# Shaping a minibinder for a Mytilus F5/8 type C domain-containing protein

Our target is an F5/8 type C domain-containing protein from Mytilus.

Target sequence: MSKSILVFEAFSVVNIALKKPSELSSMYEPPHYECCDSDYAVDGYIHDWVNGDFFCAHTDHVEDKQEWWSVDLQDVYTIDYTYIYGRTDCCVDTLANFDVEVISPGTCNRWNNFAIGNIFHCQYQPTGVQQITITCPPNTSGRFVRIKRRDLLPLVICELEVYGNLSNSHLESGLESKTKTAYACGHIGYRYLGPVIYTSVAQSNIECTTMCITKTACTAAEYVKKTNVCLLKGKSPNGTHPSLQPDSDKNVFFIQ

Starting binder: MAARSPYTRAELVIRLGGDGRLDLTLILYNDDDEVRTLTSSGPYDNSSDTVEEAKAEVDEYLE

Structure prediction before any mutation:
Amino acid sequence: MSKSILVFEAFSVVNIALKKPSELSSMYEPPHYECCDSDYAVDGYIHDWVNGDFFCAHTDHVEDKQEWWSVDLQDVYTIDYTYIYGRTDCCVDTLANFDVEVISPGTCNRWNNFAIGNIFHCQYQPTGVQQITITCPPNTSGRFVRIKRRDLLPLVICELEVYGNLSNSHLESGLESKTKTAYACGHIGYRYLGPVIYTSVAQSNIECTTMCITKTACTAAEYVKKTNVCLLKGKSPNGTHPSLQPDSDKNVFFIQ
Amino acid sequence: MAARSPYTRAELVIRLGGDGRLDLTLILYNDDDEVRTLTSSGPYDNSSDTVEEAKAEVDEYLE
């Protein structure tokens, strides 16, 4: 007849931001103690002062731009909520007047306003806090979580924790598994010193980049404008540090 | 140096369908200023005005 099924949906019990790559818009550099690295907000410690050193991500005090901090989750997640911890020793206004954003595309510069793709707004926090839980709207998916001030004041984050689940729309859905979405970063007037894995002819830079997207092990498409030569290139032996040289006859697009 | 380009960076989102169609968004920057946004849909030919416009803009300024 009727049955009661206890369905325990597995919430993420793991902080998916822990030890992930992060960045600050700027960094305060005090002269006499360790401080302020963006990675302190994802190192798993919520304490501010320990033995005279300050273990919070801390932007500088130059009031020339809106300060922000961001973490690259390195995959696309559906974000449920975040915990954010500020300093507790003073200065509650260093975690105030900020938006929490979840950003879907990785672009050439993770810090260039994310003009391509989707920016989901989770919540605005107007007043200063020492800790807060931010719950994102349903179906908020992205790869980056960003905390951005609306004013020009410093931002201090002692820890940010993110909870969510790996997104099923991450190329595992039925029809969408036949569709490939790629993000690419172009450097105009440059060549990449990486290994060539395939050489072709393309009618445009975009066609060359498209060939790289579908080619196994291709990480960069280098297009020679005057000859229509398309060089598909693989990873540098050094990993994530591409060697670029100016070359006005070429453009290179890196697949993200 | 006589030649100069207003564009220094580009951001590109490409969606490839299994049917060989492509959707793209291309944003061209001069330093940090967004200068032009182009979108296109269709096969890989050069019949799309927005793709041809992007190619012409890039070619003109990257000589």

Every structure and outcome we discuss is computed rather than measured, from predicted complexes assessed at their interface.

## The first strand and its neighbours

We begin with two replacements in the binder's first strand, Thr8Leu and Ile14Thr. Thr8 and Ile14 form backbone hydrogen bonds with target Ile188 and Ala182, respectively, and Ile14 also rests against target Thr209 and Ile213. The pair seems to hurt predicted binding, so the starting design remains our running best. The variant has no reliable placement on the target, leaving us no new contacts to inspect. Threonine may be too small and polar to stand in for isoleucine, but either replacement could be responsible.

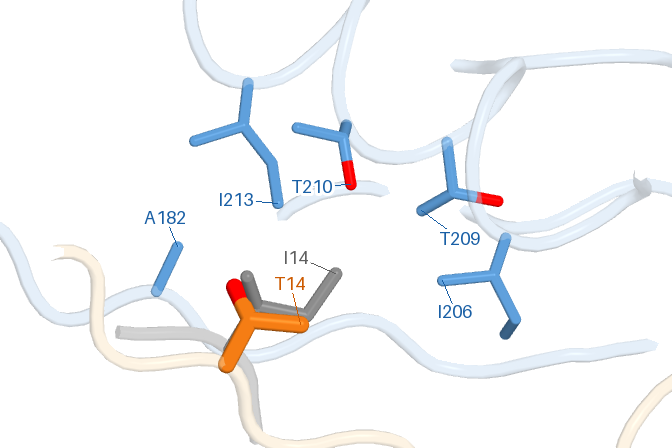
Ile14Thr, with the old side chain gray, the new one orange, and target Ala182, Ile206, Thr209, Thr210 and Ile213 blue. Only one of the repeated predictions is pictured each time, with dashes for its possible hydrogen bonds; a bond that most other predictions lack is treated as absent in the text.

Next come Leu16Phe and, in the binder's helix, Lys55Met. Leu16 pairs its backbone with target Lys180 and touches Thr210 and Ile213, while Lys55 only grazes target Ser204. This variant is a stronger predicted binder than the running best, and we keep both replacements. Phe16 retains leucine's contacts and adds packing against Lys180, while Met55 settles against target Ile206 and Glu207. The added nonpolar contact plausibly outweighs two losses: binder Ile14 leaves target Thr209, and binder Gly18 loses its backbone bond to target Lys178.

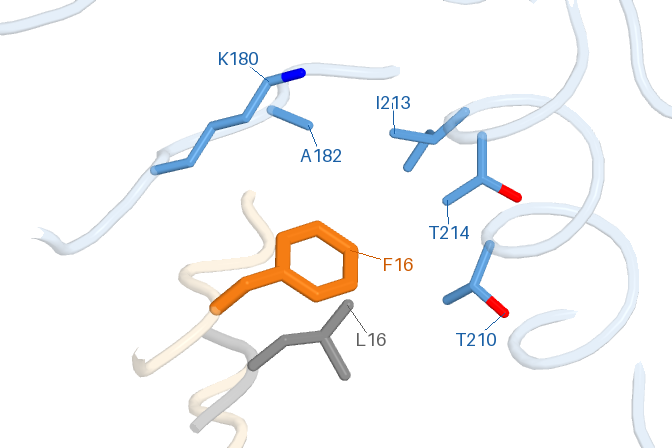
Leu16Phe beside target Lys180, Ala182, Thr210, Ile213 and Thr214.

Now consider Arg9Glu, Tyr29Gln and Glu63Ala. Arg9 skims target Gly186 and Ile188, Tyr29 in the second strand has no lasting contact, and the terminal Glu63 hardly reaches target Lys225. Judged against the running best, the trio confers improved predicted binding, and we carry it forward. Glu9 hydrogen-bonds to target His187, Gln29 brushes target Phe114 and Ala115, and Ala63 sits free. The new bond may contribute, though this step cannot separate the three.

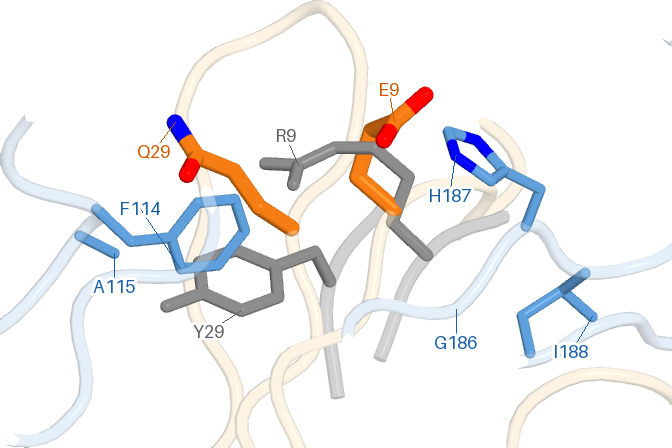
Arg9Glu and Tyr29Gln with target Phe114, Ala115, Gly186, His187 and Ile188.

## The middle of the paired strand

Take Leu12Phe, Phe16Ser and Leu26Arg. Leu12 pairs with target Ala184 and nestles among Ala184, Ile206 and Phe253. Phe16 covers target Lys180, Thr210 and Ile213, and Leu26, in the second strand, just reaches Phe253. Versus the running best, this variant is predicted to be much the weaker binder, and we drop it. No dependable pose emerges. Crowding at position 12, loss of the ring at 16 and a charge near Phe253 are all possible causes.

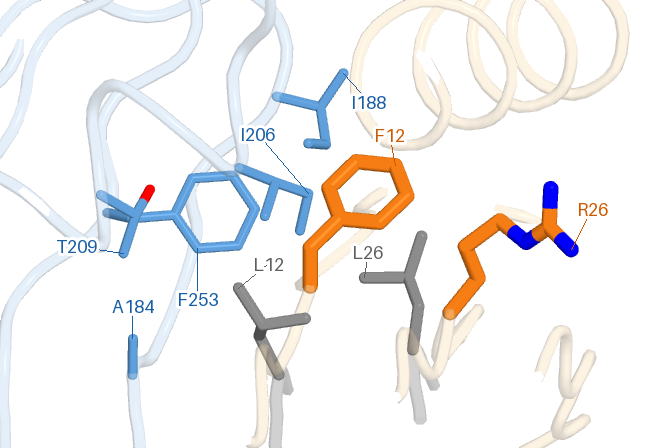
Leu12Phe and Leu26Arg, laid onto the earlier design's pose, with target Ala184, Ile188, Ile206, Thr209 and Phe253.

What about Thr8His with Leu12Ile? Thr8 holds the backbone of target Ile188, and Leu12 occupies the nonpolar patch we just met. In the prediction, the pair seems to hurt binding badly, so neither stays. Again the binder's placement is uncertain. Isoleucine matches leucine in size but branches nearer the backbone, so shape may matter here, unless the histidine is to blame.

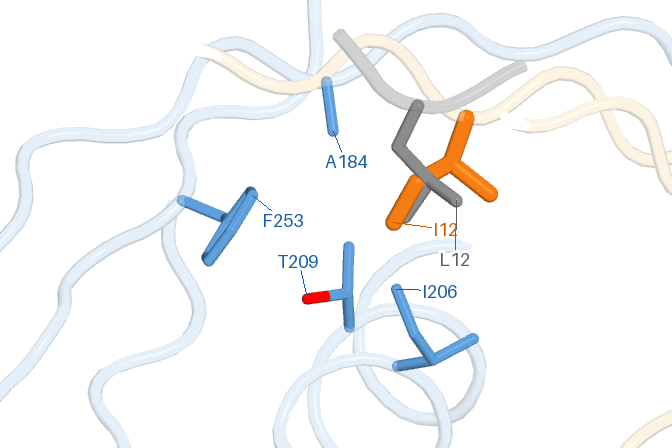
Leu12Ile among target Ala184, Ile206, Thr209 and Phe253.

The next step combines Glu9His, Arg15Lys and Phe16His. Glu9 bonds to target His187, Arg15 lies against target Thr179, and Phe16 covers Lys180, Thr210 and Ile213. The variant is a weaker predicted binder than the running best and is set aside. His9 trades the hydrogen bond for contact with target Phe114, and Lys15 meets target Thr181. His16 keeps the backbone pairing but loses the packing, which suggests that a smaller, more polar ring serves this surface poorly.

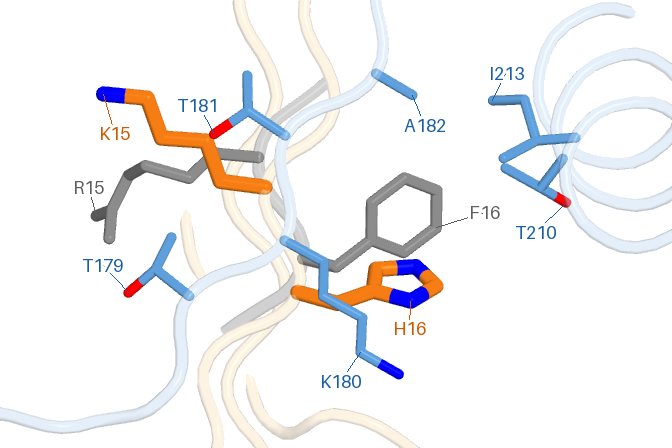
Phe16His and Arg15Lys with target Thr179, Lys180, Thr181, Thr210 and Ile213.

Then we have Ala10Tyr, Leu12Trp and Arg15Gln. Ala10 pairs with target Gly186 and fits against it and Phe253; Leu12 shares Phe253, and Arg15 rests on Thr179. Against the running best, these confer greatly diminished binding in the model, and we leave them behind. The complex cannot be placed with confidence. Two large rings on the same face of the strand may keep the backbones from pairing.

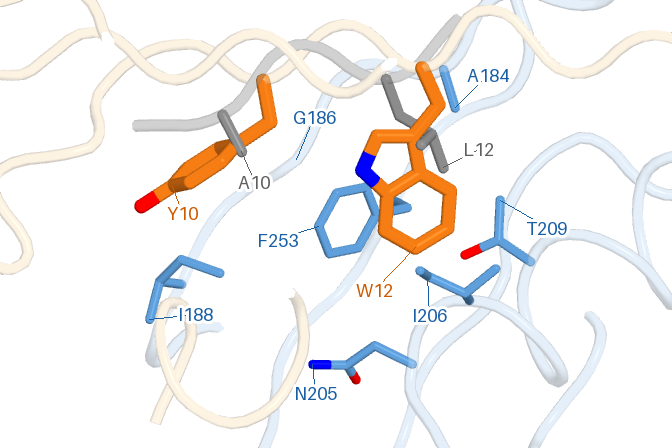
Leu12Trp and Ala10Tyr with target Ala184, Gly186, Ile188, Ile206 and Phe253.

## The binder's sheet and the target's loops

We turn to Ile27Thr, Gln29Arg and Asn46Asp. In the second strand, Ile27 leans on target Ala115 and Ile116, and Gln29 brushes Phe114 and Ala115. Asn46 sits in a binder loop with no steady partner. Versus the running best, the modelled variant is probably the stronger binder, so all three stay. Thr27 retains Ile116, Arg29 grazes target Asn113, and Asp46 remains free. The gain may arise elsewhere: binder Leu12 regains target Thr209, and the backbones of binder Leu62 and Ala63 bond to target Asn251 and Lys225. Notice that Glu9 loses its bond to His187, which therefore looks dispensable.

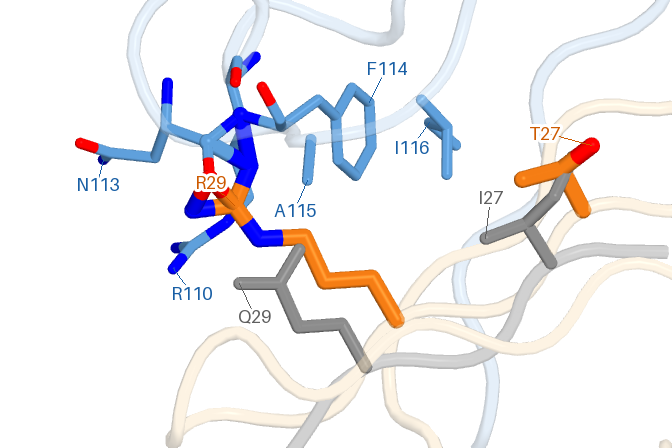
Gln29Arg and Ile27Thr beside target Arg110, Asn113, Phe114, Ala115 and Ile116.

Now try Glu11Arg with Asp33Thr. Glu11 lies against target Gly106, while Asp33, in the third strand, has no regular contact. The pair seems to hurt predicted binding severely and is discarded. Thr33 stays clear of the target, but Arg11 comes close to target Arg143, and binder Leu12 loses its packing against Ala184. Repulsion between the positive charges is the likely explanation.

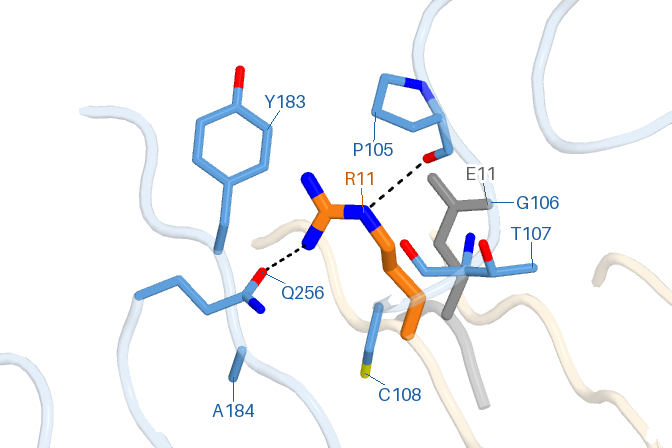
Glu11Arg with target Pro105, Gly106, Thr107, Cys108 and Tyr183.

Here are Ala10His and Asp59Thr. Ala10 pairs with target Gly186 and touches Phe253. Asp59, in the helix, sits against target Ser204 and Asn205 and hydrogen-bonds to the latter's backbone. This variant is computed to be a weaker binder than the running best, which stands. His10 contacts Gly186 and Ile188 and leaves Phe253, while binder Thr8 loses its backbone bond to Ile188. Thr59 makes only glancing contacts. Extra bulk may lift the strand's end just as the helix loses a polar anchor.

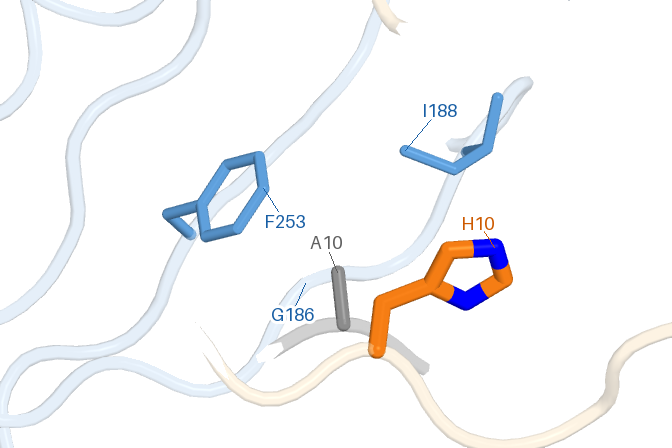
Ala10His beside target Gly186, Ile188 and Phe253.

Next we take Gly17Ser, Arg36Ala and Leu38Val. Gly17 ends the first strand, just within reach of target Thr179; the other two lie in the third strand without stable target contacts. Judged against the running best, the set confers diminished predicted binding, and we pass it over. Ser17 skims target Lys178 and Thr179, and the others remain unengaged. The contacts do not explain this result.

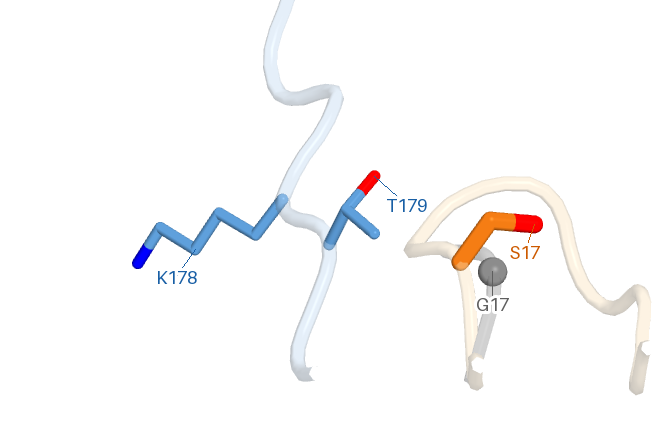
Gly17Ser near target Lys178 and Thr179, with the old binder laid onto the new pose.

Consider Glu9Ser and Arg29Asp. Glu9 now only brushes target Cys108, Gly186, His187 and Ile188, and Arg29 grazes Asn113. Versus the running best, the modelled variant is probably the weaker binder, so we keep neither. Ser9 lightly touches Gly186 and Ile188, and Asp29 lightly touches target Ile116. Binder Leu12 loses its packing against Ala184, but such small differences offer no clear cause.

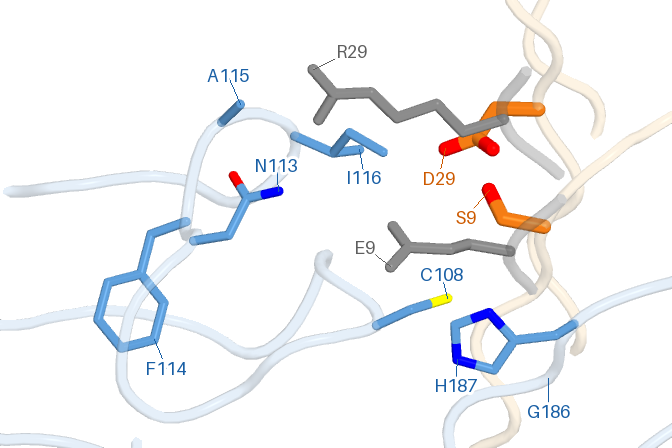
Glu9Ser and Arg29Asp with target Cys108, Asn113, Ile116, Gly186 and His187.

## The rim of the interface

This step brings Tyr7Leu, Asp33Leu and Val35Tyr. Tyr7, just before the first strand, skims target Ile188. In the third strand, Asp33 is free and Val35 rests on target Ile116. The combination seems to hurt predicted binding and is not kept. Leu7 still skims Ile188, but neither Leu33 nor Tyr35 holds the target, and the binder shifts. Its Ser48 and Val51 now meet target Ile206 in place of Met55, while Leu12 and Asp59 lose some packing. Losing valine's fit against Ile116 may contribute to the movement.

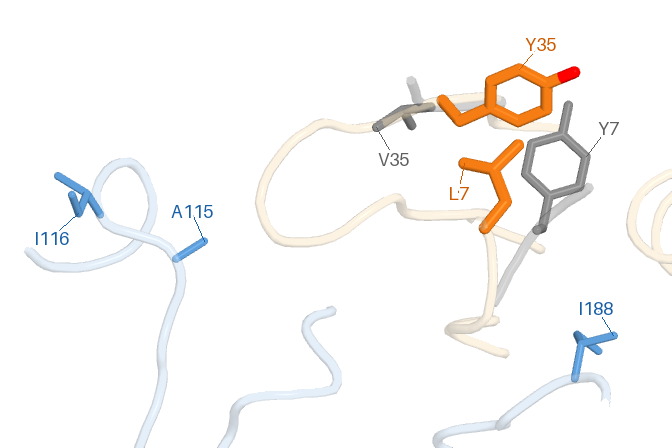
Val35Tyr and Tyr7Leu with target Ala115, Ile116 and Ile188.

Now come Asp31Glu, in a loop, and Pro43Arg, in the third strand. Neither original residue has a lasting target contact. This variant is a stronger predicted binder than the running best, and both replacements go forward. The new residues do not engage the target either, although binder Ala10 gains packing against target Gly186, and Met55 against target Glu207. Leu12's packing against Ala184 and Ala63's bond to Lys225 disappear, so the contacts leave the benefit largely unexplained.

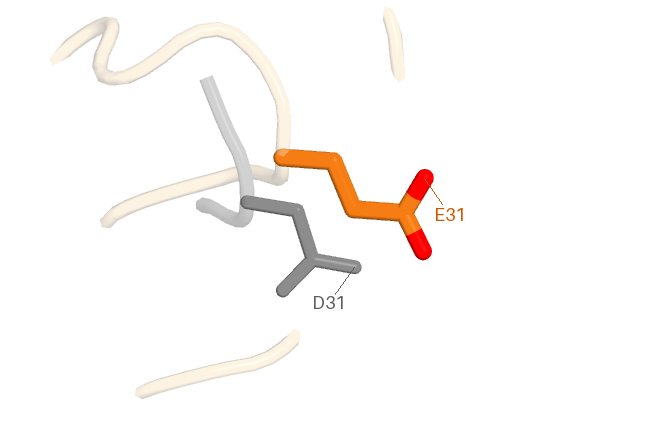
Asp31Glu, with no target residue near enough to be drawn.

What happens with Arg15Lys and Arg29Ala? Arg15 now grazes target Lys180 and Thr181, and Arg29 lies against target Ile116. Judged against the running best, the pair confers essentially no change in predicted binding, and the arginines remain. Lys15 rests on Thr181, Ala29 still reaches Ile116, and binder Asp33 and Val35 pick up target Ala115. Apparently neither arginine is essential.

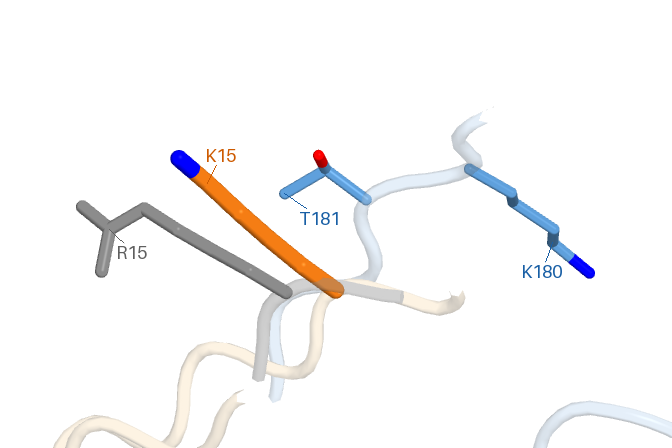
Arg15Lys beside target Lys180 and Thr181.

## The binder's helix and the strand beside it

We move to Phe16Arg, Asp59Glu and Ala63Arg. Phe16 covers target Lys180 and Ile213, Asp59 holds target Ser204 and Asn205, and Ala63 hardly reaches target Lys225. Versus the running best, this variant is expected to be by far the weaker binder, and we drop it. Arg16 retains only the backbone bond, Glu59 loses the hydrogen bond and close packing, and Arg63 finds no partner. Charge probably suits the Ile213 surface poorly, and glutamate may be too long for aspartate's place.

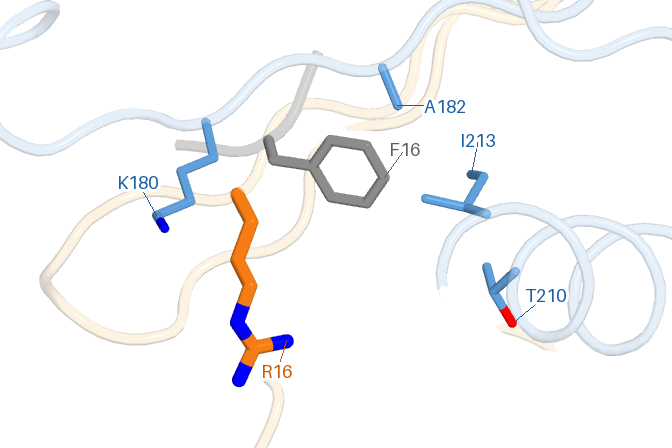
Phe16Arg with target Lys180, Ala182, Thr210 and Ile213.

Next are Gly18Gln and Asp59Tyr. Gly18, in a loop, brushes target Ser177 and Lys178, while Asp59 bonds to the backbone of target Asn205. These seem to hurt predicted binding greatly, so the running best stands. Gln18 has no steady contact. Tyr59 lies against target Ser204 and Ile206 without the hydrogen bond, suggesting that a ring cannot substitute for that polar fit. Losing glycine's flexibility may also cost something.

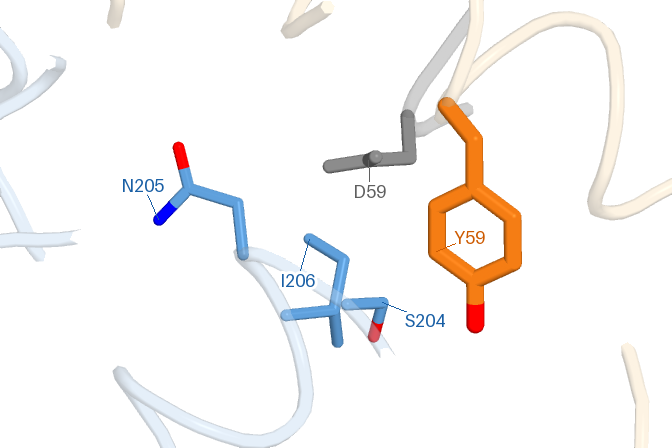
Asp59Tyr beside target Ser204, Asn205 and Ile206.

Now take Leu12Val and Leu62Phe. Leu12 contacts target Ile206, Thr209 and Phe253. Leu62, at the helix's end, fits against target Ile188, Asn205 and Phe253, with a backbone bond to Asn251. The variant is a far weaker predicted binder than the running best and is discarded. Val12 keeps its backbone pairing but loses Thr209. Phe62 loses Asn205, and its backbone bond moves to target Lys225. Both replacements are nonpolar, so the likely problem is shape, at either site or both.

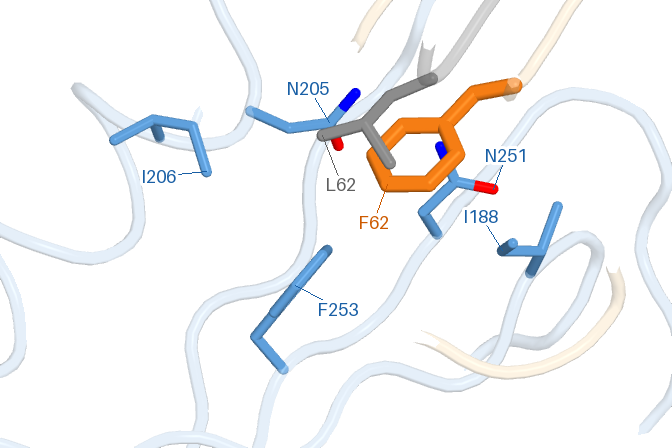
Leu62Phe among target Ile188, Asn205, Ile206, Asn251 and Phe253.

## The whole interface

Our overall best design carries Arg9Glu, Leu16Phe, Ile27Thr, Tyr29Arg (by way of glutamine), Asp31Glu, Pro43Arg, Asn46Asp, Lys55Met and Glu63Ala. It is predicted to bind far better than the start, with a confidently modelled interface.

Final binder: MAARSPYTEAELVIRFGGDGRLDLTLTLRNEDDEVRTLTSSGRYDDSSDTVEEAMAEVDEYLA

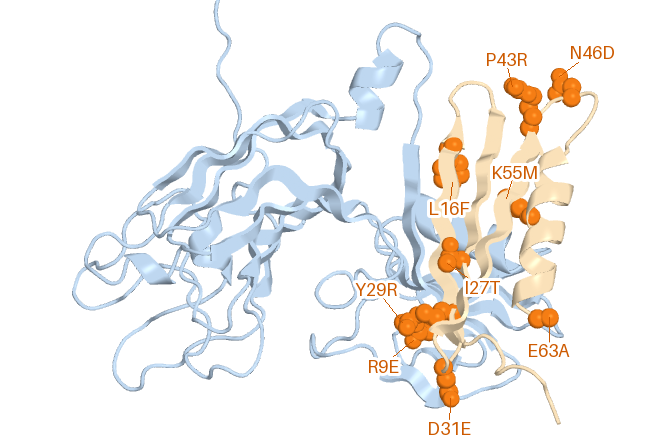
The final complex, with the target pale blue, the binder pale orange, and side chains that differ from the start as orange spheres.

So what does this target want? The predictions favor a binder strand whose positions 8, 10, 12, 14 and 16 pair with the backbones of target Ile188, Gly186, Ala184, Ala182 and Lys180. Along it, they favor a small alanine at 10, leucine at 12 against target Ile206 and Phe253, and phenylalanine at 16 against target Ile213. On the opposite face, glutamate at 11 bonds to the backbone of target Gly106 and Thr107.

In the binder's helix, they favor methionine at 55, which joins Leu24 and Val58 around target Ile206, a short aspartate at 59 for target Asn205, and leucine at 62 against target Ile188 and Phe253.

Because replacements always come in groups, each preference is an inference. With that caution, the predictions argue against bulk at 10, positive charge at 11, polar side chains at 16, and exchanging Leu12, Asp59 or Leu62, even for chemically similar residues.